The target is the small ribosomal subunit protein bS6, from the Terrabacteria group.

Target sequence: MRQYELMCILNPDLEESRIDEIVNRFQEIVRNNGGEVQGVDKWGKKRLAYPIKRFHDGYYVVMNFTGNNELLKELDRIAKITEENLRHIIVRRD

Starting nanobody, with both chains numbered sequentially as shown: EVQLVESGGGLVQPGGSLRLSCAASGFDLSGFIIAWFRQAPGKEREGVSGILPEGIYTYYADSVKGRFTISSDNAKNTVYLQMNSLRPEDTAVYYCARPESDGTISFNGVAGAYWGKGTLVTVSS

The predicted pose of the binder on its target:
């Protein structure tokens, strides 16, 4: 198990409840695949230097977790098919 | 075509500093995460730092946090890695990399898309 960070930029027009649903789904993927969620930080709505998919703002969320390669593949897969997710990156912290 | 060219590597004493450059051509730097990786002989390639130039996101591996600083100059289409307080264990070939797509970005220590040829950093007395 390694330490990772997911940063995602979500559609800035989402209501808080929808943001929570998306974030909870990502957390469930971590837990259901043997990982541990270490923290979630909602950085909130921020101005983008350049538009992403025609959005000039984005809602930033950062999640820190433990996991393995299979967990990363599943998390990445789900993030890619989440319509409201404009951009994400998963990096290894350790 | 998409190219990333690293420069600035060299031999430096422990405690010294180097600044690496990653010059991008064939695409606009904005819109992509750009990351530095390093690989020491006999070790896995590991992520060092990354930046999303259109946003405020930067990332540092715990082993370099506080010593290394990543930045970008979008006018020059270049990403920099300022390496201070260098240690022998920082010795490696340093690569910069970009993901395949500018839409959704996936990146996990084994980033695979466009890579530079690398620049060697040797920290030794």
């Amino acid at each position: 198990m390694r330490q990772y960070e997911l940063m995602c930029i979500l559609n800035p027009d989402l209501e808080e409840s929808r943001i929570d649903e998306i974030v909870n789904r990502f957390q469930e993927i971590v837990r259901n695949n043997g990982g541990e969620v270490q923290g979630v930080d909602k950085w909130g709505k921020k101005r983008l230097a350049y538009p992403i998919k025609r959005f000039h703002d984005g809602y930033y969320v950062v999640m820190n977790f433990t996991g393995n390669n299979e967990l990363l593949k599943e998390l990445d897969r789900i993030a890619k098919i989440t319509e409201e997710n404009l951009r994400h990156i998963i990096v290894r912290r350790d | 075509e998409v190219q990333l060219v690293e420069s600035g590597g060299g031999l430096v004493q422990p405690g010294g500093s180097l600044r690496l450059s990653c010059a991008a051509s064939g695409f606009d730097l904005s819109g992509f995460i750009i990351a530095w990786f390093r690989q020491a002989p006999g070790k896995e390639r590991e992520g060092v730092s990354g930046i999303l130039p259109e946003g405020i996101y930067t990332y540092y591996a715990d082993s370099v946090k506080g010593r290394f600083t990543i930045s970008s100059d979008n006018a020059k289409n270049t990403v920099y890695l300022q390496m201070n307080s260098l240690r022998p264990e920082d010795t490696a070939v340093y690569y910069c990399a970009r993901p395949e797509s500018d839409g959704t970005i996936s990146f996990n220590g084994v980033a695979g898309a466009y890579w530079g040829k690398g620049t060697l950093v040797t920290v030794s007395s």

Every structure and every outcome below comes from a computational model; nothing here has been measured at the bench, so read the effects as predictions.

Step 1 combined two mutations, S30Y in CDR1 and Y57S in CDR2. In the template, S30 packed against the target's Y50, while Y57 hydrogen-bonded to E5 and packed on M7, W43 and I89. The modelled interface deteriorated sharply, and the template stayed as it was. The model found no reliable placement for the variant, so there are no new contacts to read. One likely factor is that serine is too small to fill the space tyrosine occupied at 57, though S30Y may have contributed.

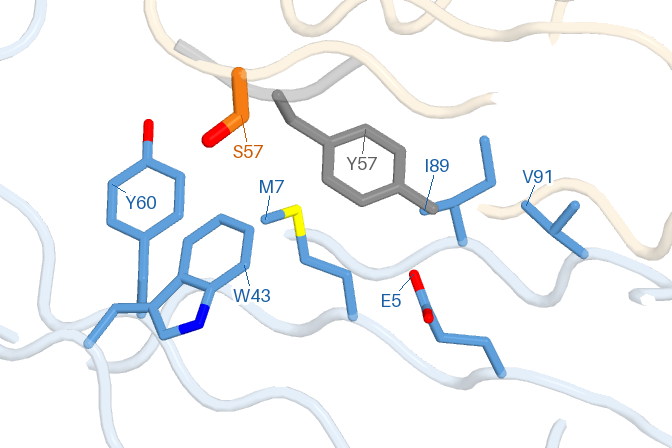
Close-up of Y57S, with the old side chain in gray, the new one in orange and target residues E5, M7, W43, Y60, I89 and V91 in blue. In every panel, a dashed line is a polar contact in that particular model; the text follows the consensus of the predictions, so the two can differ.

Step 2 paired S30N with I33D, both in CDR1. S30 sat against the target's Y50, and I33 packed on I89. The calculation neither favored nor disfavored the pair to any real degree, so the template was kept. N30 still packed on Y50 and D33 still packed on I89, which probably explains the small effect. The framework residue E44 lost its salt bridge with the target's R92, apparently at little cost.

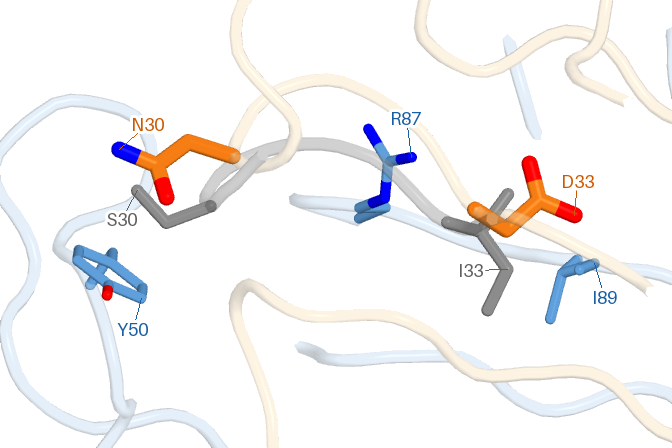
Close-up of I33D and S30N, with target residues Y50, R87 and I89.

Step 3 changed two neighbors in CDR2, I56W and Y57L. I56 made only slight contact with the target's Y60; Y57 had its hydrogen bond to E5 and its packing on M7, W43 and I89. The double mutant was expected to reduce affinity, and the template did not change. Its binding pose was too uncertain to interpret. Leucine is greasy but cannot hydrogen-bond through its side chain, which may be part of the problem; the bulky W56 can't be ruled out.

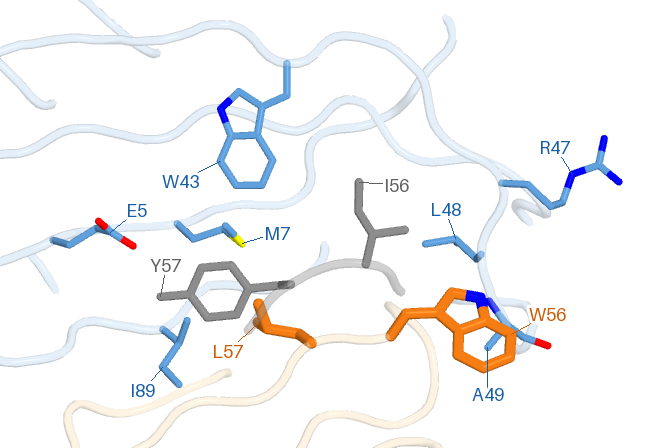
Close-up of Y57L and I56W, with target residues E5, M7, W43, R47, L48, A49 and I89.

Step 4 joined G31D in CDR1 to Y57V in CDR2. The backbone of G31 hydrogen-bonded to the target's R87, and Y57 held the same E5, M7, W43 and I89 contacts as before. The calculation strongly disfavored this pair, leaving the template in place. No dependable pose emerged. Valine is smaller than tyrosine and has no polar group in its side chain, so lost contacts at 57 are a plausible cause, but the data don't separate that from the effect of D31.

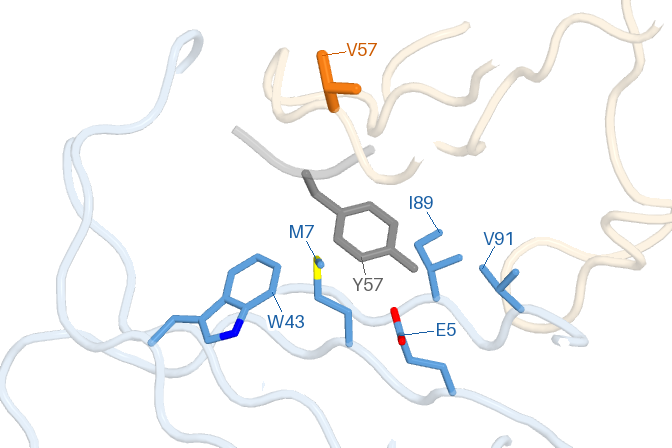
Close-up of Y57V, with target residues E5, M7, W43, I89 and V91.

Step 5 brought together Y59G in CDR2 and S106M in CDR3. Y59 packed on the target's V91, whereas S106 had no lasting contact with the target. The modelled interface deteriorated, and the template carried over unchanged. The model was not sure where the variant sat. Glycine has no side chain to cover V91, which probably hurt, although the larger M106 may also have played a part.

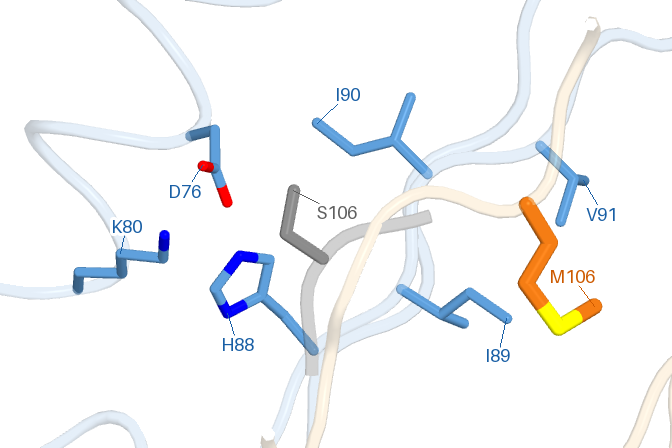
Close-up of S106M, with the variant laid onto the earlier design's pose and target residues D76, K80, H88, I89, I90 and V91.

Step 6 put I33S in CDR1 alongside Y57K in CDR2. I33 packed on the target's I89, and Y57 touched that same isoleucine as well as E5, M7 and W43. A large loss of affinity was expected, so the template remained. Once more the predicted placement was unreliable. K57 could in principle attract the acidic E5, but it lacks the aromatic ring that packed on M7, W43 and I89. The simultaneous loss of the greasy I33 side chain blurs the picture.

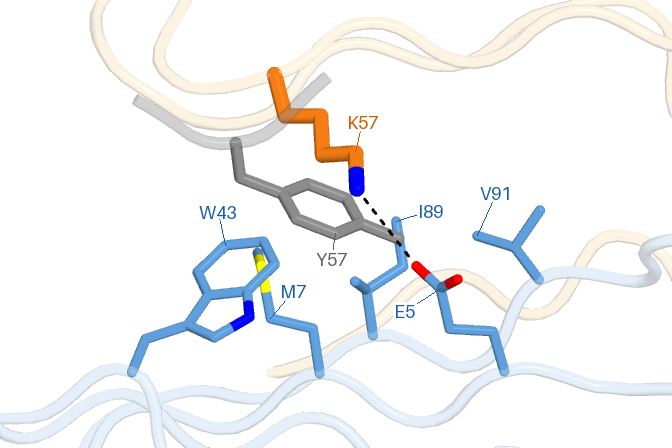
Close-up of Y57K, with target residues E5, M7, W43, I89 and V91.

Step 7 altered adjacent CDR3 residues, I105V and S106Y. I105 only grazed the target's I89, and S106 had no stable partner. The result was close to neutral, and the template was retained. Y106 now packed on L72 and I90, V105 lightly touched I90 and V91, and the binder's T104 gained a hydrogen bond to D76. E44 again lost its salt bridge with R92. The contacts alone don't show why these gains brought no net benefit.

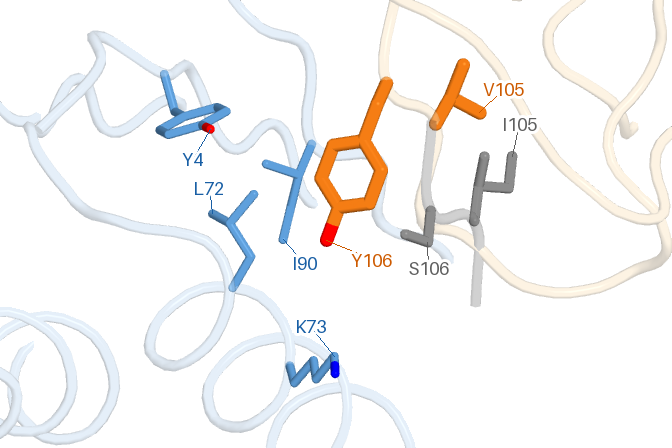
Close-up of S106Y and I105V, with the old binder laid onto the new pose and target residues Y4, L72, K73 and I90.

Step 8 introduced F32Y in CDR1 and T104I in CDR3. F32 lightly touched the target's R87, and T104 made similarly slight contact with K80 and H88. The modelled interface improved greatly, and this double mutant became the new template. Y32 did little different, but I104 packed on L72, D76 and I90. The whole pose shifted: D102 now engaged R87, and the backbone of G103 hydrogen-bonded to that of H88. A greasy side chain against L72 and I90 is a sensible explanation, though F32Y was not tested separately.

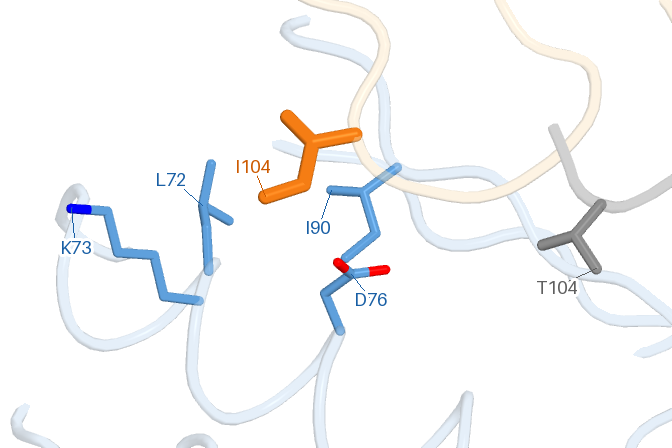
Close-up of T104I, with the old binder laid onto the new pose and target residues L72, K73, D76 and I90.

Step 9 applied G31L and Y57F to this new template. G31 still gave its backbone hydrogen bond to the target's R87, and Y57 still bonded to E5 while packing on E5, M7, W43 and I89. The calculation disfavored the pair by a wide margin, so the template held. L31 kept only light contact with Y50 and R87. F57 stayed against E5, M7 and W43 but lost I89 and the hydrogen bond. Phenylalanine lacks tyrosine's hydroxyl, which likely accounts for the missing bond; how much of the drop came from L31 is unclear.

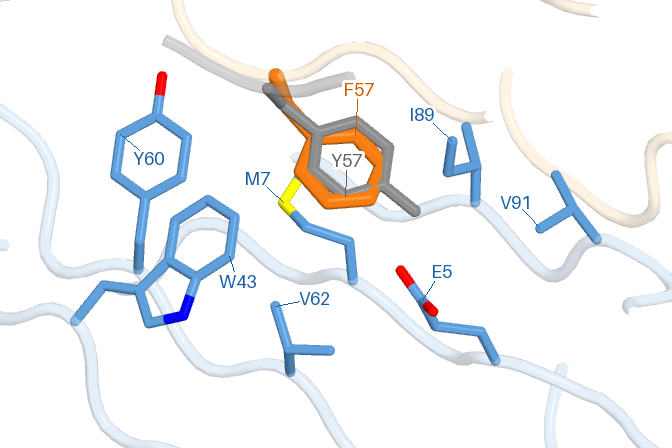
Close-up of Y57F, with target residues E5, M7, W43, Y60, V62, I89 and V91.

Step 10 consisted of I56V in CDR2 and D102G in CDR3. I56 packed on the target's Y60, and D102 both packed on R87 and formed a salt bridge with it. This combination was expected to reduce affinity severely, and the template was not replaced. V56 only brushed A49 and Y60, while G102 had no more than slight contacts with D76, K80 and H88. The binder's E54 picked up a salt bridge with R87, evidently not enough to compensate. Losing the negative charge at 102 opposite a positive arginine is a likely contributor.

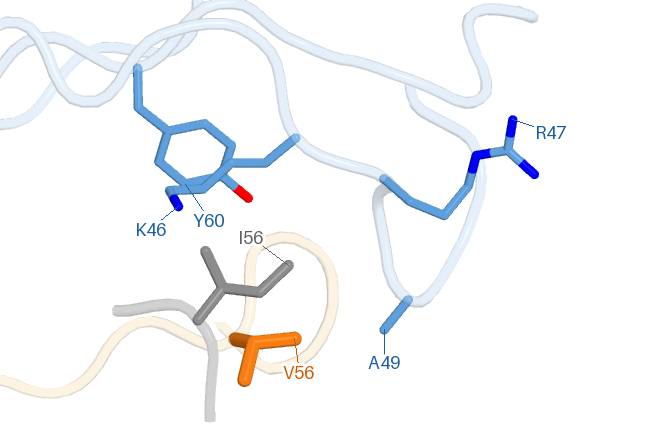
Close-up of I56V, with target residues K46, R47, A49 and Y60.

Step 11 paired G31R in CDR1 with L52I in CDR2. G31 supplied the backbone hydrogen bond to the target's R87, and L52 lightly touched M7 and R87. The modelled interface got worse, and the template stood. I52 packed on M7, but R31 merely skimmed Y50, and the bond to R87 was gone. Placing a second positive charge near R87 may have added to the loss.

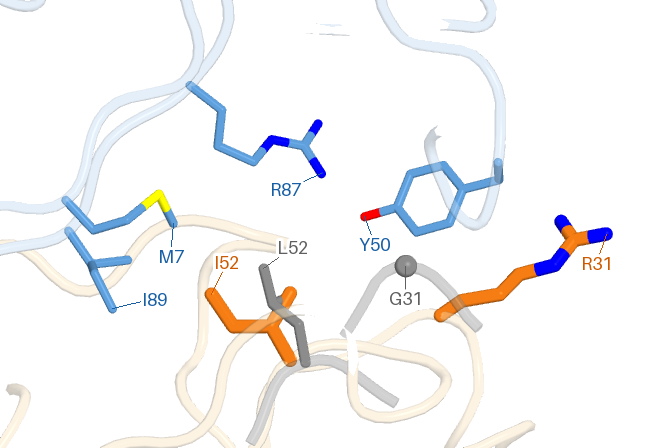
Close-up of L52I and G31R, with target residues M7, Y50, R87 and I89.

Step 12 carried G31K and P53A. As before, G31 bonded to the target's R87 through its backbone; P53 in CDR2 had slight contact with A49. Predicted affinity fell heavily, leaving the template untouched. K31 actually kept the backbone bond, and A53 packed on Y50, but the pose moved and E54 no longer packed on A49. Keeping that one bond was therefore not sufficient. The added bulk at 31 may have forced the shift, though P53A could share the blame.

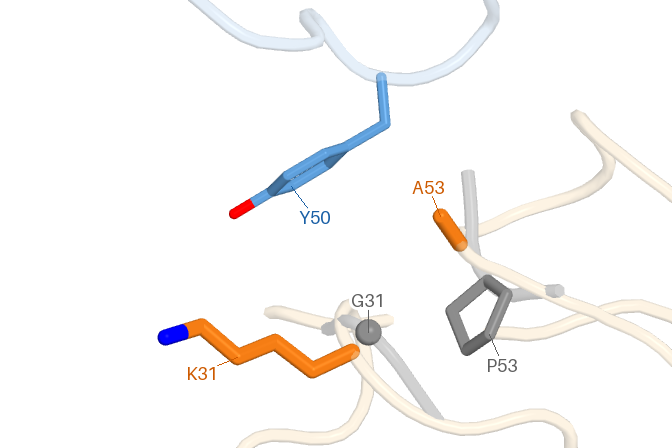
Close-up of G31K and P53A, with the old binder laid onto the new pose and target residue Y50.

Step 13 joined Y59R in CDR2 to I105T in CDR3. Y59 packed on the target's I89 and V91. I105 packed on the same two residues and shared a backbone-to-backbone hydrogen bond with I90. The calculation came out strongly against the pair, and the template persisted. T105 kept the backbone bond but not the packing, and R59 only grazed E5, V91 and R93. Both changes put more polar side chains against greasy residues, a reasonable cause for the decline.

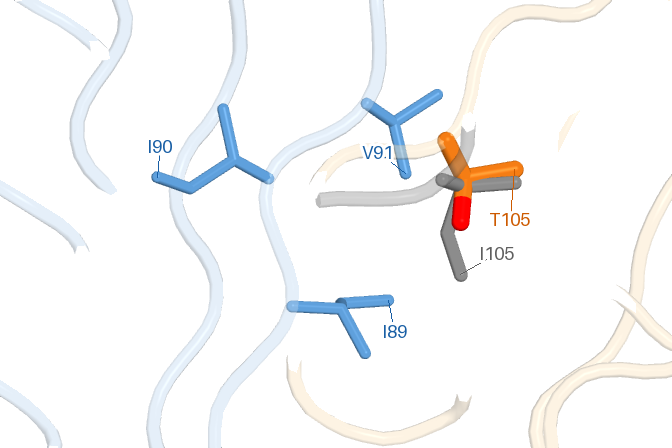
Close-up of I105T, with target residues I89, I90 and V91.

Step 14 made two adjacent changes in CDR2, P53L and E54G. P53 barely met the target's A49, and E54 packed on it. The modelled interface improved, and the double mutant became the template. G54 formed a backbone-to-backbone hydrogen bond with A49, while L53 had no steady target contact. I56 also gained packing on K46. Glycine's small size may have allowed a closer approach to A49, but the two mutations were never separated.

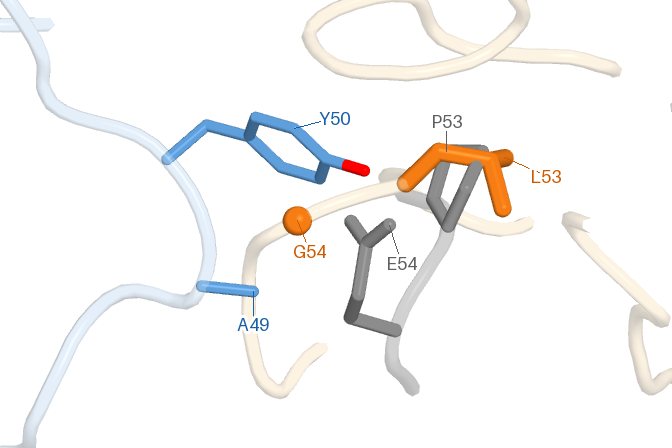
Close-up of E54G and P53L, with the old binder laid onto the new pose and target residues A49 and Y50.

Step 15 featured S30I in CDR1 and G112D in CDR3. S30 hydrogen-bonded to the target's Y50 and packed on it; G112 had no lasting contact. The pair was expected to enhance affinity, and it was taken forward as the template. I30 gave up the hydrogen bond but still packed on Y50, where a larger greasy side chain plausibly suits the aromatic ring. D112 remained without a target partner, so any contribution from it is unexplained. F107 gained packing on N69.

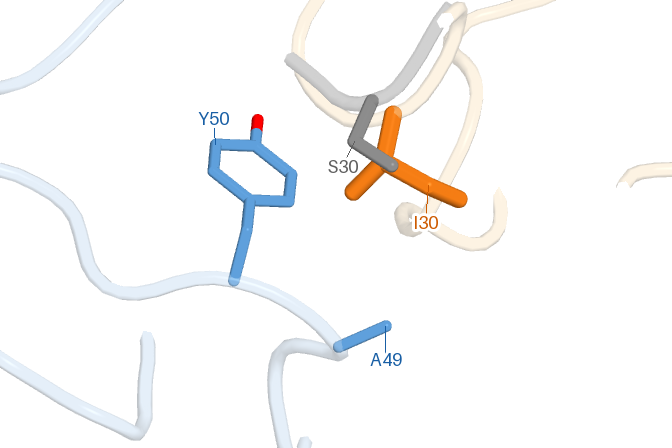
Close-up of S30I, with target residues A49 and Y50.

Step 16 tested G31I and I33N together in CDR1. G31 had its backbone bond to the target's R87, and I33 its packing on I89. The modelled interface deteriorated badly, so the template was kept. I31 retained the R87 bond and added contacts with Y50, yet N33 only lightly touched R87 and I89, and G54 lost its backbone bond with A49. Polar asparagine is a poorer match for I89 than isoleucine, which probably mattered.

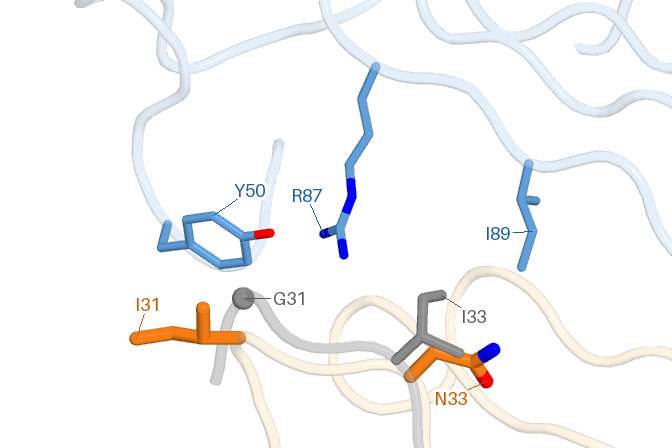
Close-up of G31I and I33N, with target residues Y50, R87 and I89.

Step 17 held two CDR2 mutations, G54S and Y59L. G54 shared a backbone hydrogen bond with the target's A49, and Y59 packed on V91. The calculation heavily disfavored them, and the template was unchanged. L59 still packed on V91, but S54 packed on I52 instead of bonding to A49. Serine's extra bulk may have disturbed that close contact, while L59 lacks tyrosine's aromatic ring; the split between them is unknown.

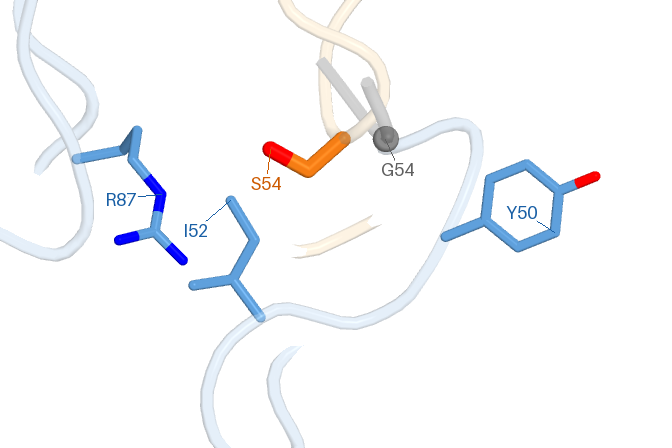
Close-up of G54S, with the old binder laid onto the new pose and target residues Y50, I52 and R87.

Step 18 returned to G31I, now with N108S in CDR3. G31 made the familiar backbone bond to the target's R87, and N108 had no steady contact. Affinity was expected to drop, and the template survived. I31 kept the R87 bond and packed on Y50, but I30 moved its packing from Y50 to A49, and G54 lost its bond with A49. S108 still touched nothing, so crowding by I31 is the likelier cause, though not a proven one.

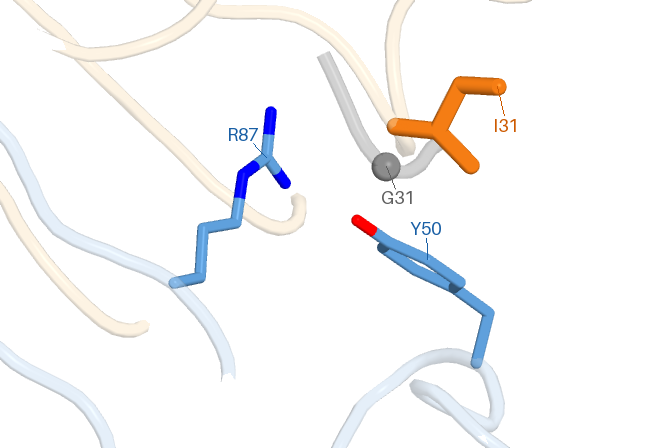
Close-up of G31I, with target residues Y50 and R87.

The best design overall was therefore the one from step 15, which carries S30I, F32Y, P53L, E54G, T104I and G112D and was predicted to be far better than the start.

Final binder sequence: EVQLVESGGGLVQPGGSLRLSCAASGFDLIGYIIAWFRQAPGKEREGVSGILLGGIYTYYADSVKGRFTISSDNAKNTVYLQMNSLRPEDTAVYYCARPESDGIISFNGVADAYWGKGTLVTVSS

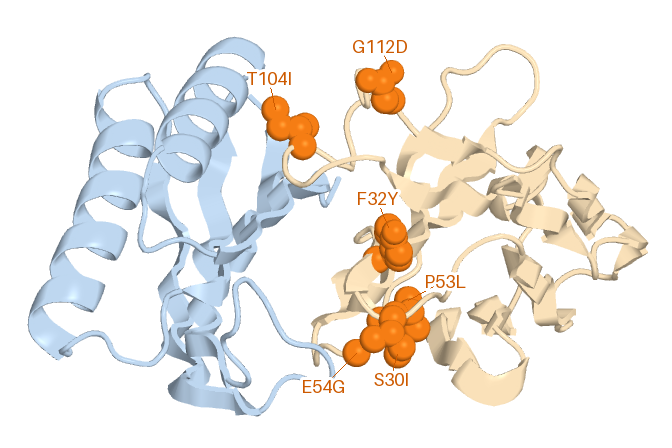
The whole final complex, with the target in pale blue, the binder in pale orange and the side chains that differ from the start as orange spheres.

Taken together, the predictions favor a binder that covers the strand residues around I89, I90 and V91 with greasy and aromatic side chains, and meets the charged and loop residues around them with a few specific contacts. Every step changed two residues, so these lessons are patterns, not isolated effects.

Position 57 favors tyrosine, which combines packing on M7, W43 and I89 with a hydrogen bond to E5; S, L, V, K and F all appeared in losing pairs. Position 59 also favors tyrosine, against V91, since G, R and L fared no better. At 104, isoleucine suits the patch formed by L72, D76 and I90. Isoleucine at 105 is a good choice beside I89 and V91: threonine came with a large loss, while valine was near neutral in the early template. Isoleucine is also the safer choice at 33, although aspartate was tolerated once.

Position 102 favors a negative charge facing R87. Glycine looks best at 31, where D, L, R, K and I all accompanied losses even when the backbone bond to R87 survived. Glycine is likewise favored at 54, close to A49. Position 30 seems to suit a mid-sized greasy residue against Y50.

The predictions advise against adding bulk at 31 or 54, trimming the tyrosines at 57 and 59, or giving up the charge at 102. The E44 salt bridge with R92 looks dispensable, since the design improved greatly in the step that lost it.